The starting design was an 81-residue helical minibinder against the cell wall synthesis protein Wag31 from Pseudonocardiaceae.

Target sequence: MPVTAFEARTRQFDRAPIGARGYHEPAVDAFLERVAATLDGDDDLSVSDVHNVAFAKAPLSKRGYDPAAVDAFLRDVEGTLAGLSQSSGYYIAPALEHTHNRKPLWRRR

Starting binder sequence: SEKEYEEAMARTLARAMIIRAATHGGEAAEELMEVLRKVEAEPSEEALDVLTDLRKALRKAGESKFSDVFKKFAKKFKAIQ

Computed backbone of the complex, before any changes:
């Protein structure tokens, strides 16, 4: 089943394992809100953006999200976006000029 | 800069929460939207922490409890403004 905007907004992740630092929660959350907006047609994340996204580790006082869980979900997101590109290819020219966010989301300014 | 990145995250989350409140509707949603507009206009690290908590609360709550979450978090945002 493709990832839906609702699922991107509501997906829960376990905390990182004891002794490990997980991904910084607000970075993951903000990215997933952009994923949801993209699936709704209100933003323009590409397959490449999801493939290349990187998140800072959580502060030492927090454990953050389990990276394996986040990464697995992002692979599902990536597959969903790739399927939409294939389905949409005969109607819409890709916005290829928006692929410059190779930097981690927390460095994108 | 790291500050600019944190502010961008806060704007993204604030806008997303405004949309979610607007979709649900009601007095509590309108109250939360009002304070979130101010957060979006002047984001901060403290607001980012509260936004992250708000999103987590909405993920865990059933839709019938959204009004309670909206009321709770409208108060939290007012306390930092």
């Amino acid at each position: 089943m493709p990832v839906t905007a609702f699922e991107a907004r509501t997906r829960q992740f376990d905390r990182a394992p004891i002794g490990a630092r997980g991904y910084h929660e607000p970075a993951v959350d903000a990215f997933l809100e952009r994923v949801a907006a993209t699936l709704d047609g209100d933003d323009d994340l590409s397959v490449s953006d999801v493939h290349n996204v990187a998140f800072a580790k959580a502060p030492l006082s927090k454990r953050g999200y389990d990276p394996a869980a986040v990464d697995a979900f992002l692979r599902d997101v990536e597959g969903t976006l790739a399927g939409l590109s294939q389905s949409s290819g005969y109607y819409i020219a890709p916005a290829l000029e928006h692929t410059h966010n190779r930097k981690p989301l927390w460095r994108r300014r | 800069s790291e500050k600019e990145y944190e502010e961008a995250m806060a704007r993204t989350l604030a806008r997303a929460m405004i949309i979610r409140a607007a979709t649900h509707g009601g007095e509590a949603a309108e109250e939360l939207m009002e304070v979130l507009r101010k957060v979006e206009a002047e984001p901060s690290e403290e607001a980012l922490d509260v936004l992250t908590d708000l999103r987590k609360a909405l993920r865990k709550a059933g839709e019938s409890k959204f009004s309670d979450v909206f009321k709770k978090f409208a108060k939290k945002f007012k306390a930092i403004q």

All structures and outcomes here were computed, and none was measured in a laboratory.

The binder's first helix laid Met9, Thr12, Leu13 and Ala16 along the target's helical stretch from Pro26 to Glu33, while its Arg20 paired with target Glu33. From the binder's third helix, Arg55, Lys56 and Arg59 reached a patch of acidic target residues, Glu25, Asp29 and Glu33. This design was the first reference, meaning the best design so far, from which each variant was made and against which it was judged.

## Position 12

The first variant carried histidine in place of Thr12, which had rested on target Ala30. It was predicted to behave as a severely compromised binder, and no reliable bound arrangement emerged. The ring was probably too bulky for such a close approach between helices.

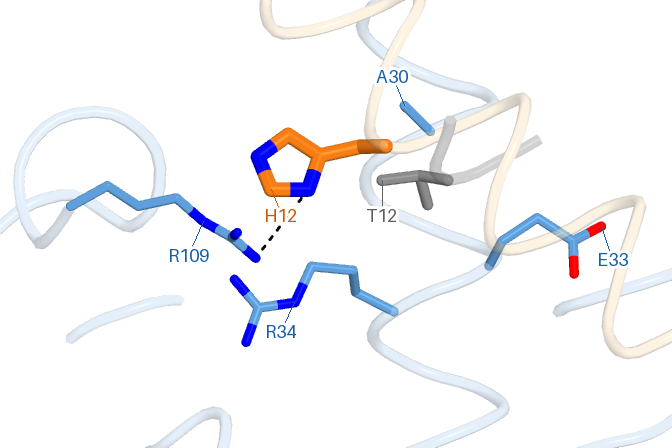
Histidine (orange) in place of Thr12 (gray), with target Ala30, Glu33, Arg34 and Arg109 (blue). Dashes in these pictures mark polar contacts in a single prediction; some don't hold up in repeat predictions, and the text doesn't count them.

## Position 16

Lysine went in place of Ala16, which had sat against target Glu33. The predicted call was sharply reduced binding. The binder could not be placed with confidence, suggesting that room mattered more here than a complementary charge.

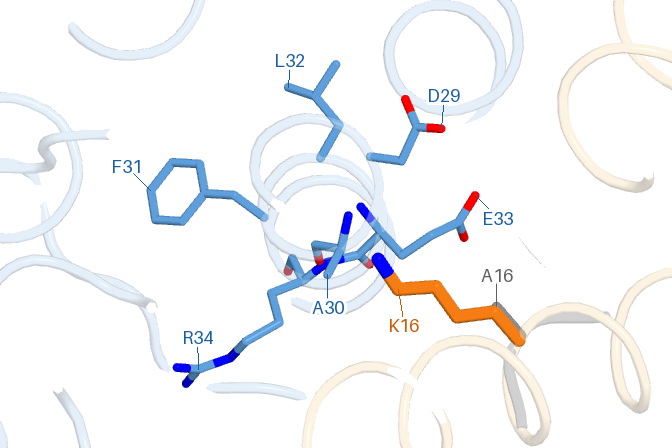
Lysine in place of Ala16, overlaid on the earlier pose, with target Asp29 through Arg34.

## Position 19

Glutamate went in place of Ile19, which had no consistent contact with the target. Predicted affinity increased greatly, and the variant became the reference. Glu19 made no lasting contact either, so the contacts did not explain the gain.

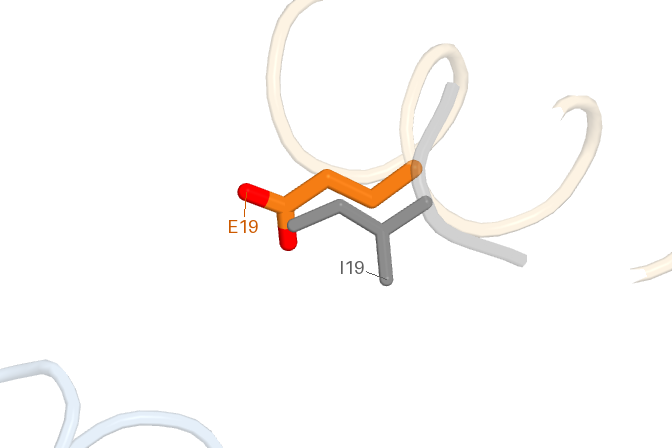
Glutamate in place of Ile19, with no target residue near enough to show.

## Position 9, isoleucine

Isoleucine went in place of Met9, which in the reference touched target His24, Pro26, Ala27 and Ala30. The modelled interaction gained strength, and the substitution was kept. Ile9 touched only Pro26 and Ala27, but binder Glu6 gained a hydrogen bond to target His24, and binder Thr12 and Met17 met target Arg34 and Glu33, respectively. The shorter side chain may have let the whole helix settle better.

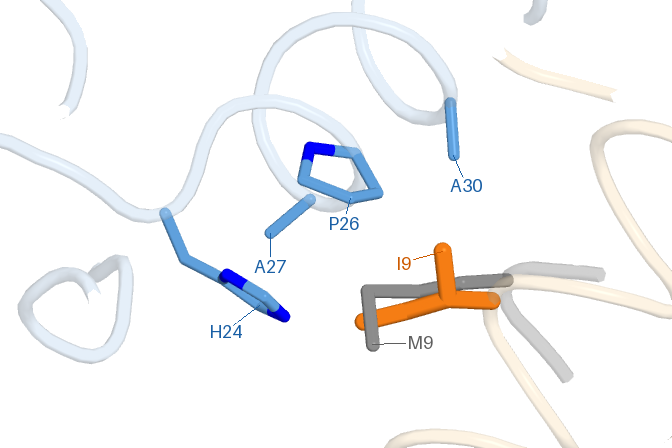
Isoleucine in place of Met9, with target His24, Pro26, Ala27 and Ala30.

## Position 9, arginine

Arginine went in place of Ile9, which had lain against target Pro26 and Ala27. The predicted affinity class was severely compromised, with no dependable pose, so Ile9 stayed. A long, charged side chain presumably suited this small nonpolar patch poorly.

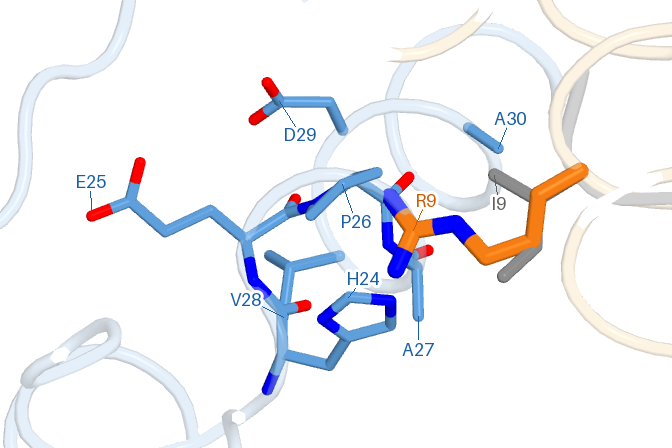
Arginine in place of Ile9, overlaid on the earlier pose, with target His24 through Ala30.

## Positions 23 and 60

This variant combined lysine in place of Thr23 with aspartate in place of Lys60. Neither old residue had steadily engaged the target. Predicted binding rose, and both substitutions were carried forward. Lys23 formed salt bridges with target Asp40 and Asp42, despite lying near the like charge of target Arg9, while Asp60 only grazed target Gln12. The bridges were a plausible cause, but neither substitution was tested alone.

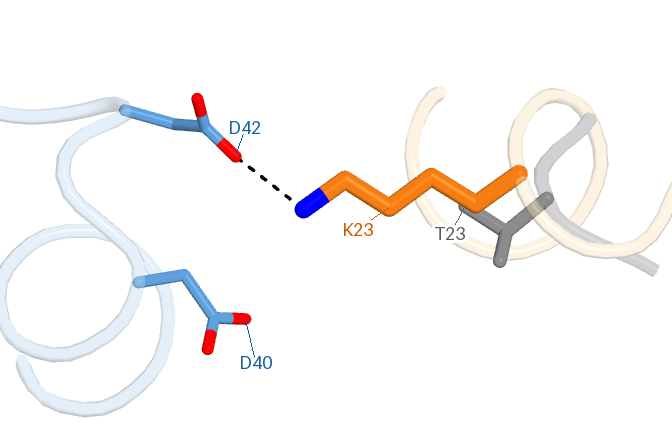
Lysine in place of Thr23, with target Asp40 and Asp42.

## Positions 6 and 59

Aspartate in place of Glu6 came with serine in place of Arg59. Glu6 had leaned on and hydrogen-bonded to target His24, and Arg59 had lain against target Thr10 and Gln12. The variant was predicted to behave as a compromised binder and was set aside.

Asp6 kept only the hydrogen bond, while Ser59 touched Thr10 and bonded to the backbone of target Arg9. Reduced packing at either position may have outweighed new contacts elsewhere, including a salt bridge from binder Asp49 to target Lys62.

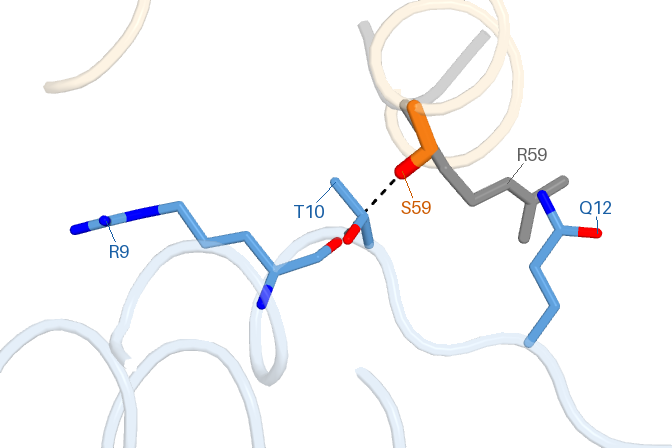
Serine in place of Arg59, with target Arg9, Thr10 and Gln12.

## Position 9, methionine

Methionine in place of Ile9 returned the original residue to the patch at target Pro26 and Ala27. The predicted call was much weaker binding. Met9 kept those contacts and also reached target His24, while binder Glu6 lost its hydrogen bond there. This mirrored the earlier exchange and suggested that methionine crowded Glu6 away from the histidine.

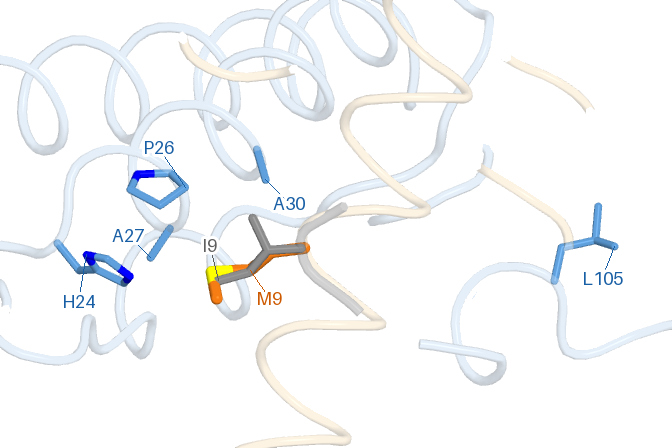
Methionine in place of Ile9, with target His24, Pro26, Ala27, Ala30 and Leu105.

## Positions 23 and 55

Arginine in place of Lys23 was paired with valine in place of Arg55. Lys23 had bridged target Asp40 and Asp42. Arg55 had formed salt bridges with target Asp29 and Glu33 and hydrogen bonds to the backbone of target Ala8 and Arg9. Computed affinity decreased steeply relative to the reference, and the binder's placement became uncertain. Valine could supply none of those polar bonds, a likely cost, although Arg23 may also have contributed.

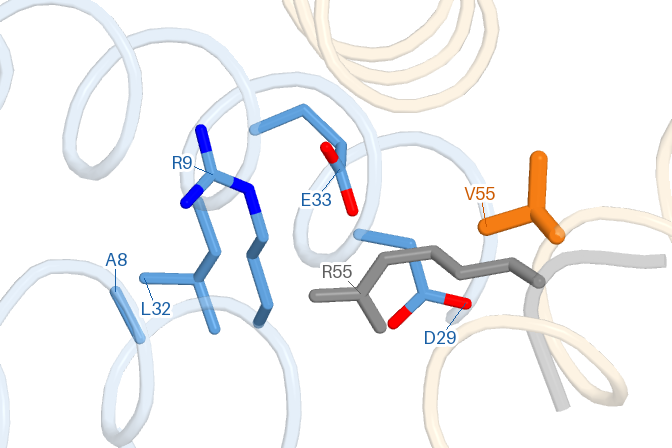
Valine in place of Arg55, overlaid on the earlier pose, with target Ala8, Arg9, Asp29, Leu32 and Glu33.

## Position 6

Serine went in place of Glu6, the hydrogen-bonding partner of target His24. The modelled interaction kept about the strength of the reference, which was retained. Ser6 had no regular target contact, so the bond appeared dispensable, and its loss alone was unlikely to explain the result with Met9.

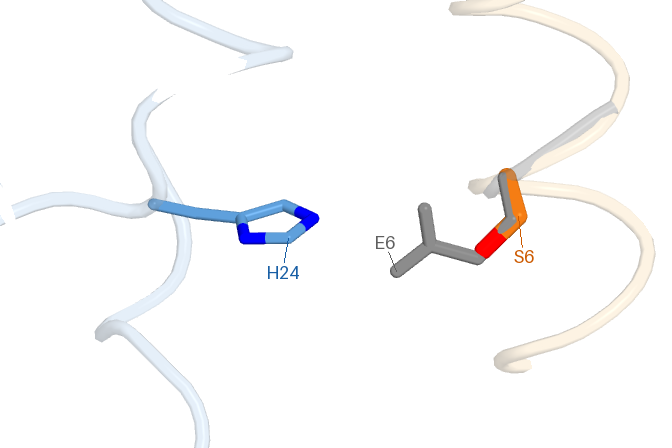
Serine in place of Glu6, with target His24.

## Position 13

Tyrosine went in place of Leu13, which had nestled against target Asp29 and Ala30. Predicted affinity was classed as heavily compromised. Tyr13 kept both contacts, reached target Pro26 and hydrogen-bonded to Asp29, but binder Thr12 left Ala30 and binder Lys23 lost its bridge to target Asp40. The larger ring probably levered the helix out of position.

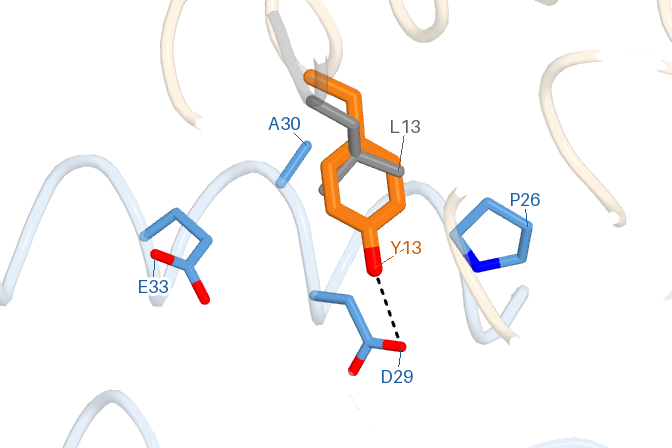
Tyrosine in place of Leu13, with target Pro26, Asp29, Ala30 and Glu33.

## Position 8, isoleucine

Isoleucine went in place of binder Ala8, which had no settled partner on the target. Predicted binding stayed about level, and alanine was retained. Ile8 found no partner either, consistent with a position outside the main interface.

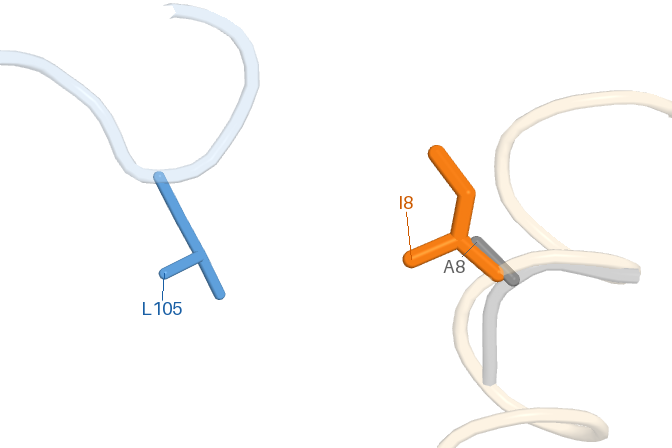
Isoleucine in place of binder Ala8, with target Leu105.

## Position 59

Aspartate went in place of Arg59, which had touched target Thr10 and Gln12. The variant was predicted to behave as a far weaker binder. Asp59 held only Thr10, and although some contacts formed elsewhere, binder Lys23 lost its bridge to target Asp42. Like serine, aspartate lacked the reach to Gln12, and its negative charge may have been a further burden near the target's acidic patch.

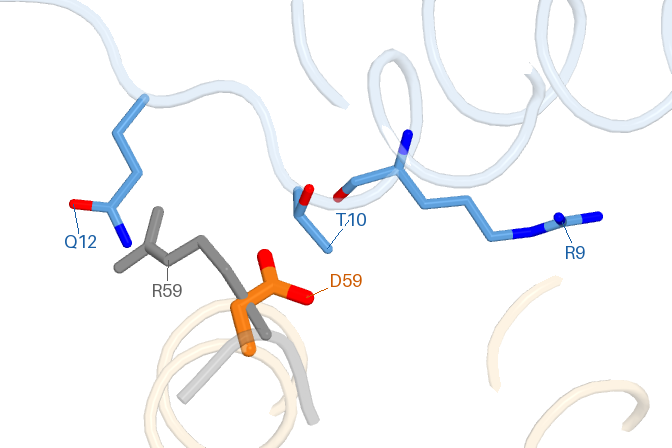
Aspartate in place of Arg59, with target Arg9, Thr10 and Gln12.

## Position 8, glutamate

Glutamate went in place of binder Ala8, which made no sustained target contact. The predicted call was essentially no effect on binding, and the reference stood. Glu8 did rest on target Leu105, but this peripheral contact apparently added little.

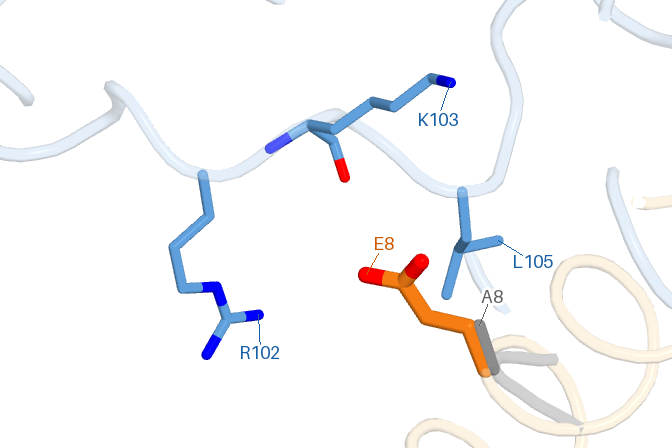
Glutamate in place of binder Ala8, with target Arg102, Lys103 and Leu105.

## Position 55

Asparagine went in place of Arg55, which had linked target Asp29 and Glu33 to the backbone of target Ala8 and Arg9. Predicted affinity decreased relative to the reference. Asn55 offered only a hydrogen bond to Glu33. Binder Lys56 picked up target Asp29 and Tyr65, perhaps softening the loss, while binder Leu48 and Arg59 lost target Pro26 and Gln12, respectively. Arginine's length and charge both seemed useful here.

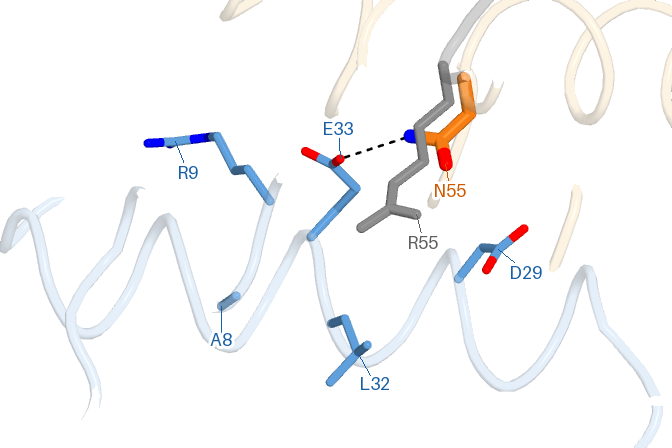
Asparagine in place of Arg55, with target Ala8, Arg9, Asp29, Leu32 and Glu33.

## Positions 20 and 56

Glutamine in place of Arg20 came with asparagine in place of Lys56. Arg20 had formed a salt bridge with target Glu33 while lying against the like-charged target Arg9, and Lys56 had merely brushed target Glu25. The modelled interaction lost strength against the reference. Neither new residue held a target contact. Loss of the Glu33 bridge was a likely cause, though the two effects could not be separated.

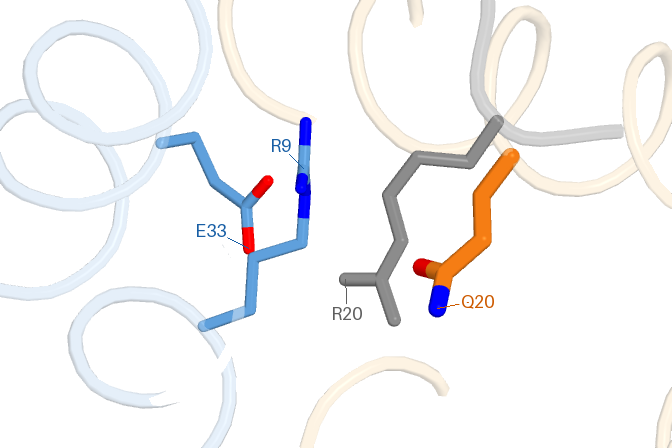
Glutamine in place of Arg20, with target Arg9 and Glu33.

## Position 71

Glutamate went in place of Lys71, a fourth-helix residue with no stable target contact. The predicted affinity class was essentially unaltered, and lysine stayed. Glu71 was likewise unengaged, which probably explained why reversing the charge mattered so little.

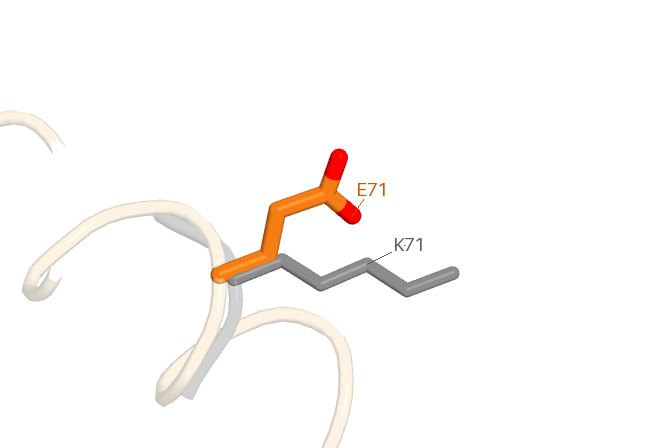
Glutamate in place of Lys71, with no target residue near enough to show.

## The best design and what the predictions favored

The best design carried isoleucine in place of Met9, glutamate in place of Ile19, lysine in place of Thr23 and aspartate in place of Lys60. It was predicted to bind far better than the start, with a confidently modelled interface.

Final binder sequence: SEKEYEEAIARTLARAMIERAAKHGGEAAEELMEVLRKVEAEPSEEALDVLTDLRKALRDAGESKFSDVFKKFAKKFKAIQ

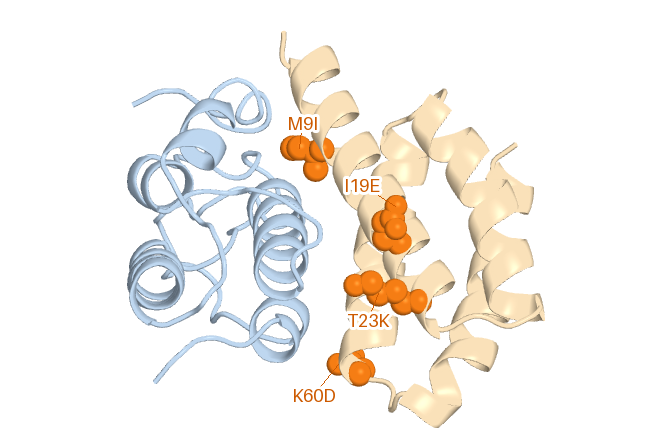
The final complex, with the target pale blue, the binder pale orange and the side chains that differ from the start as orange spheres.

Along the target's Pro26 to Arg34 stretch, the predictions favored compact side chains on the binder's first helix: nonpolar Ile9 and Leu13, and small Thr12 and Ala16. Every longer or bulkier replacement tried at these positions fared much worse, even one that added a hydrogen bond.

Around that core, they favored long, positive binder residues: Arg55 for target Asp29, Glu33 and the nearby backbone, and Arg59 for target Thr10 and Gln12. Binder Arg20 facing target Glu33, and binder Lys23 facing target Asp40 and Asp42, fitted the same pattern, though their support came only from paired substitutions. Binder Glu19 was strongly preferred to isoleucine for reasons the contacts did not reveal, while binder positions 6, 8 and 71 tolerated the single substitutions tried. Above all, the predictions argued against crowding the first helix's contact face, and against trading the binder's arginines at 55 and 59 for short neutral or acidic residues.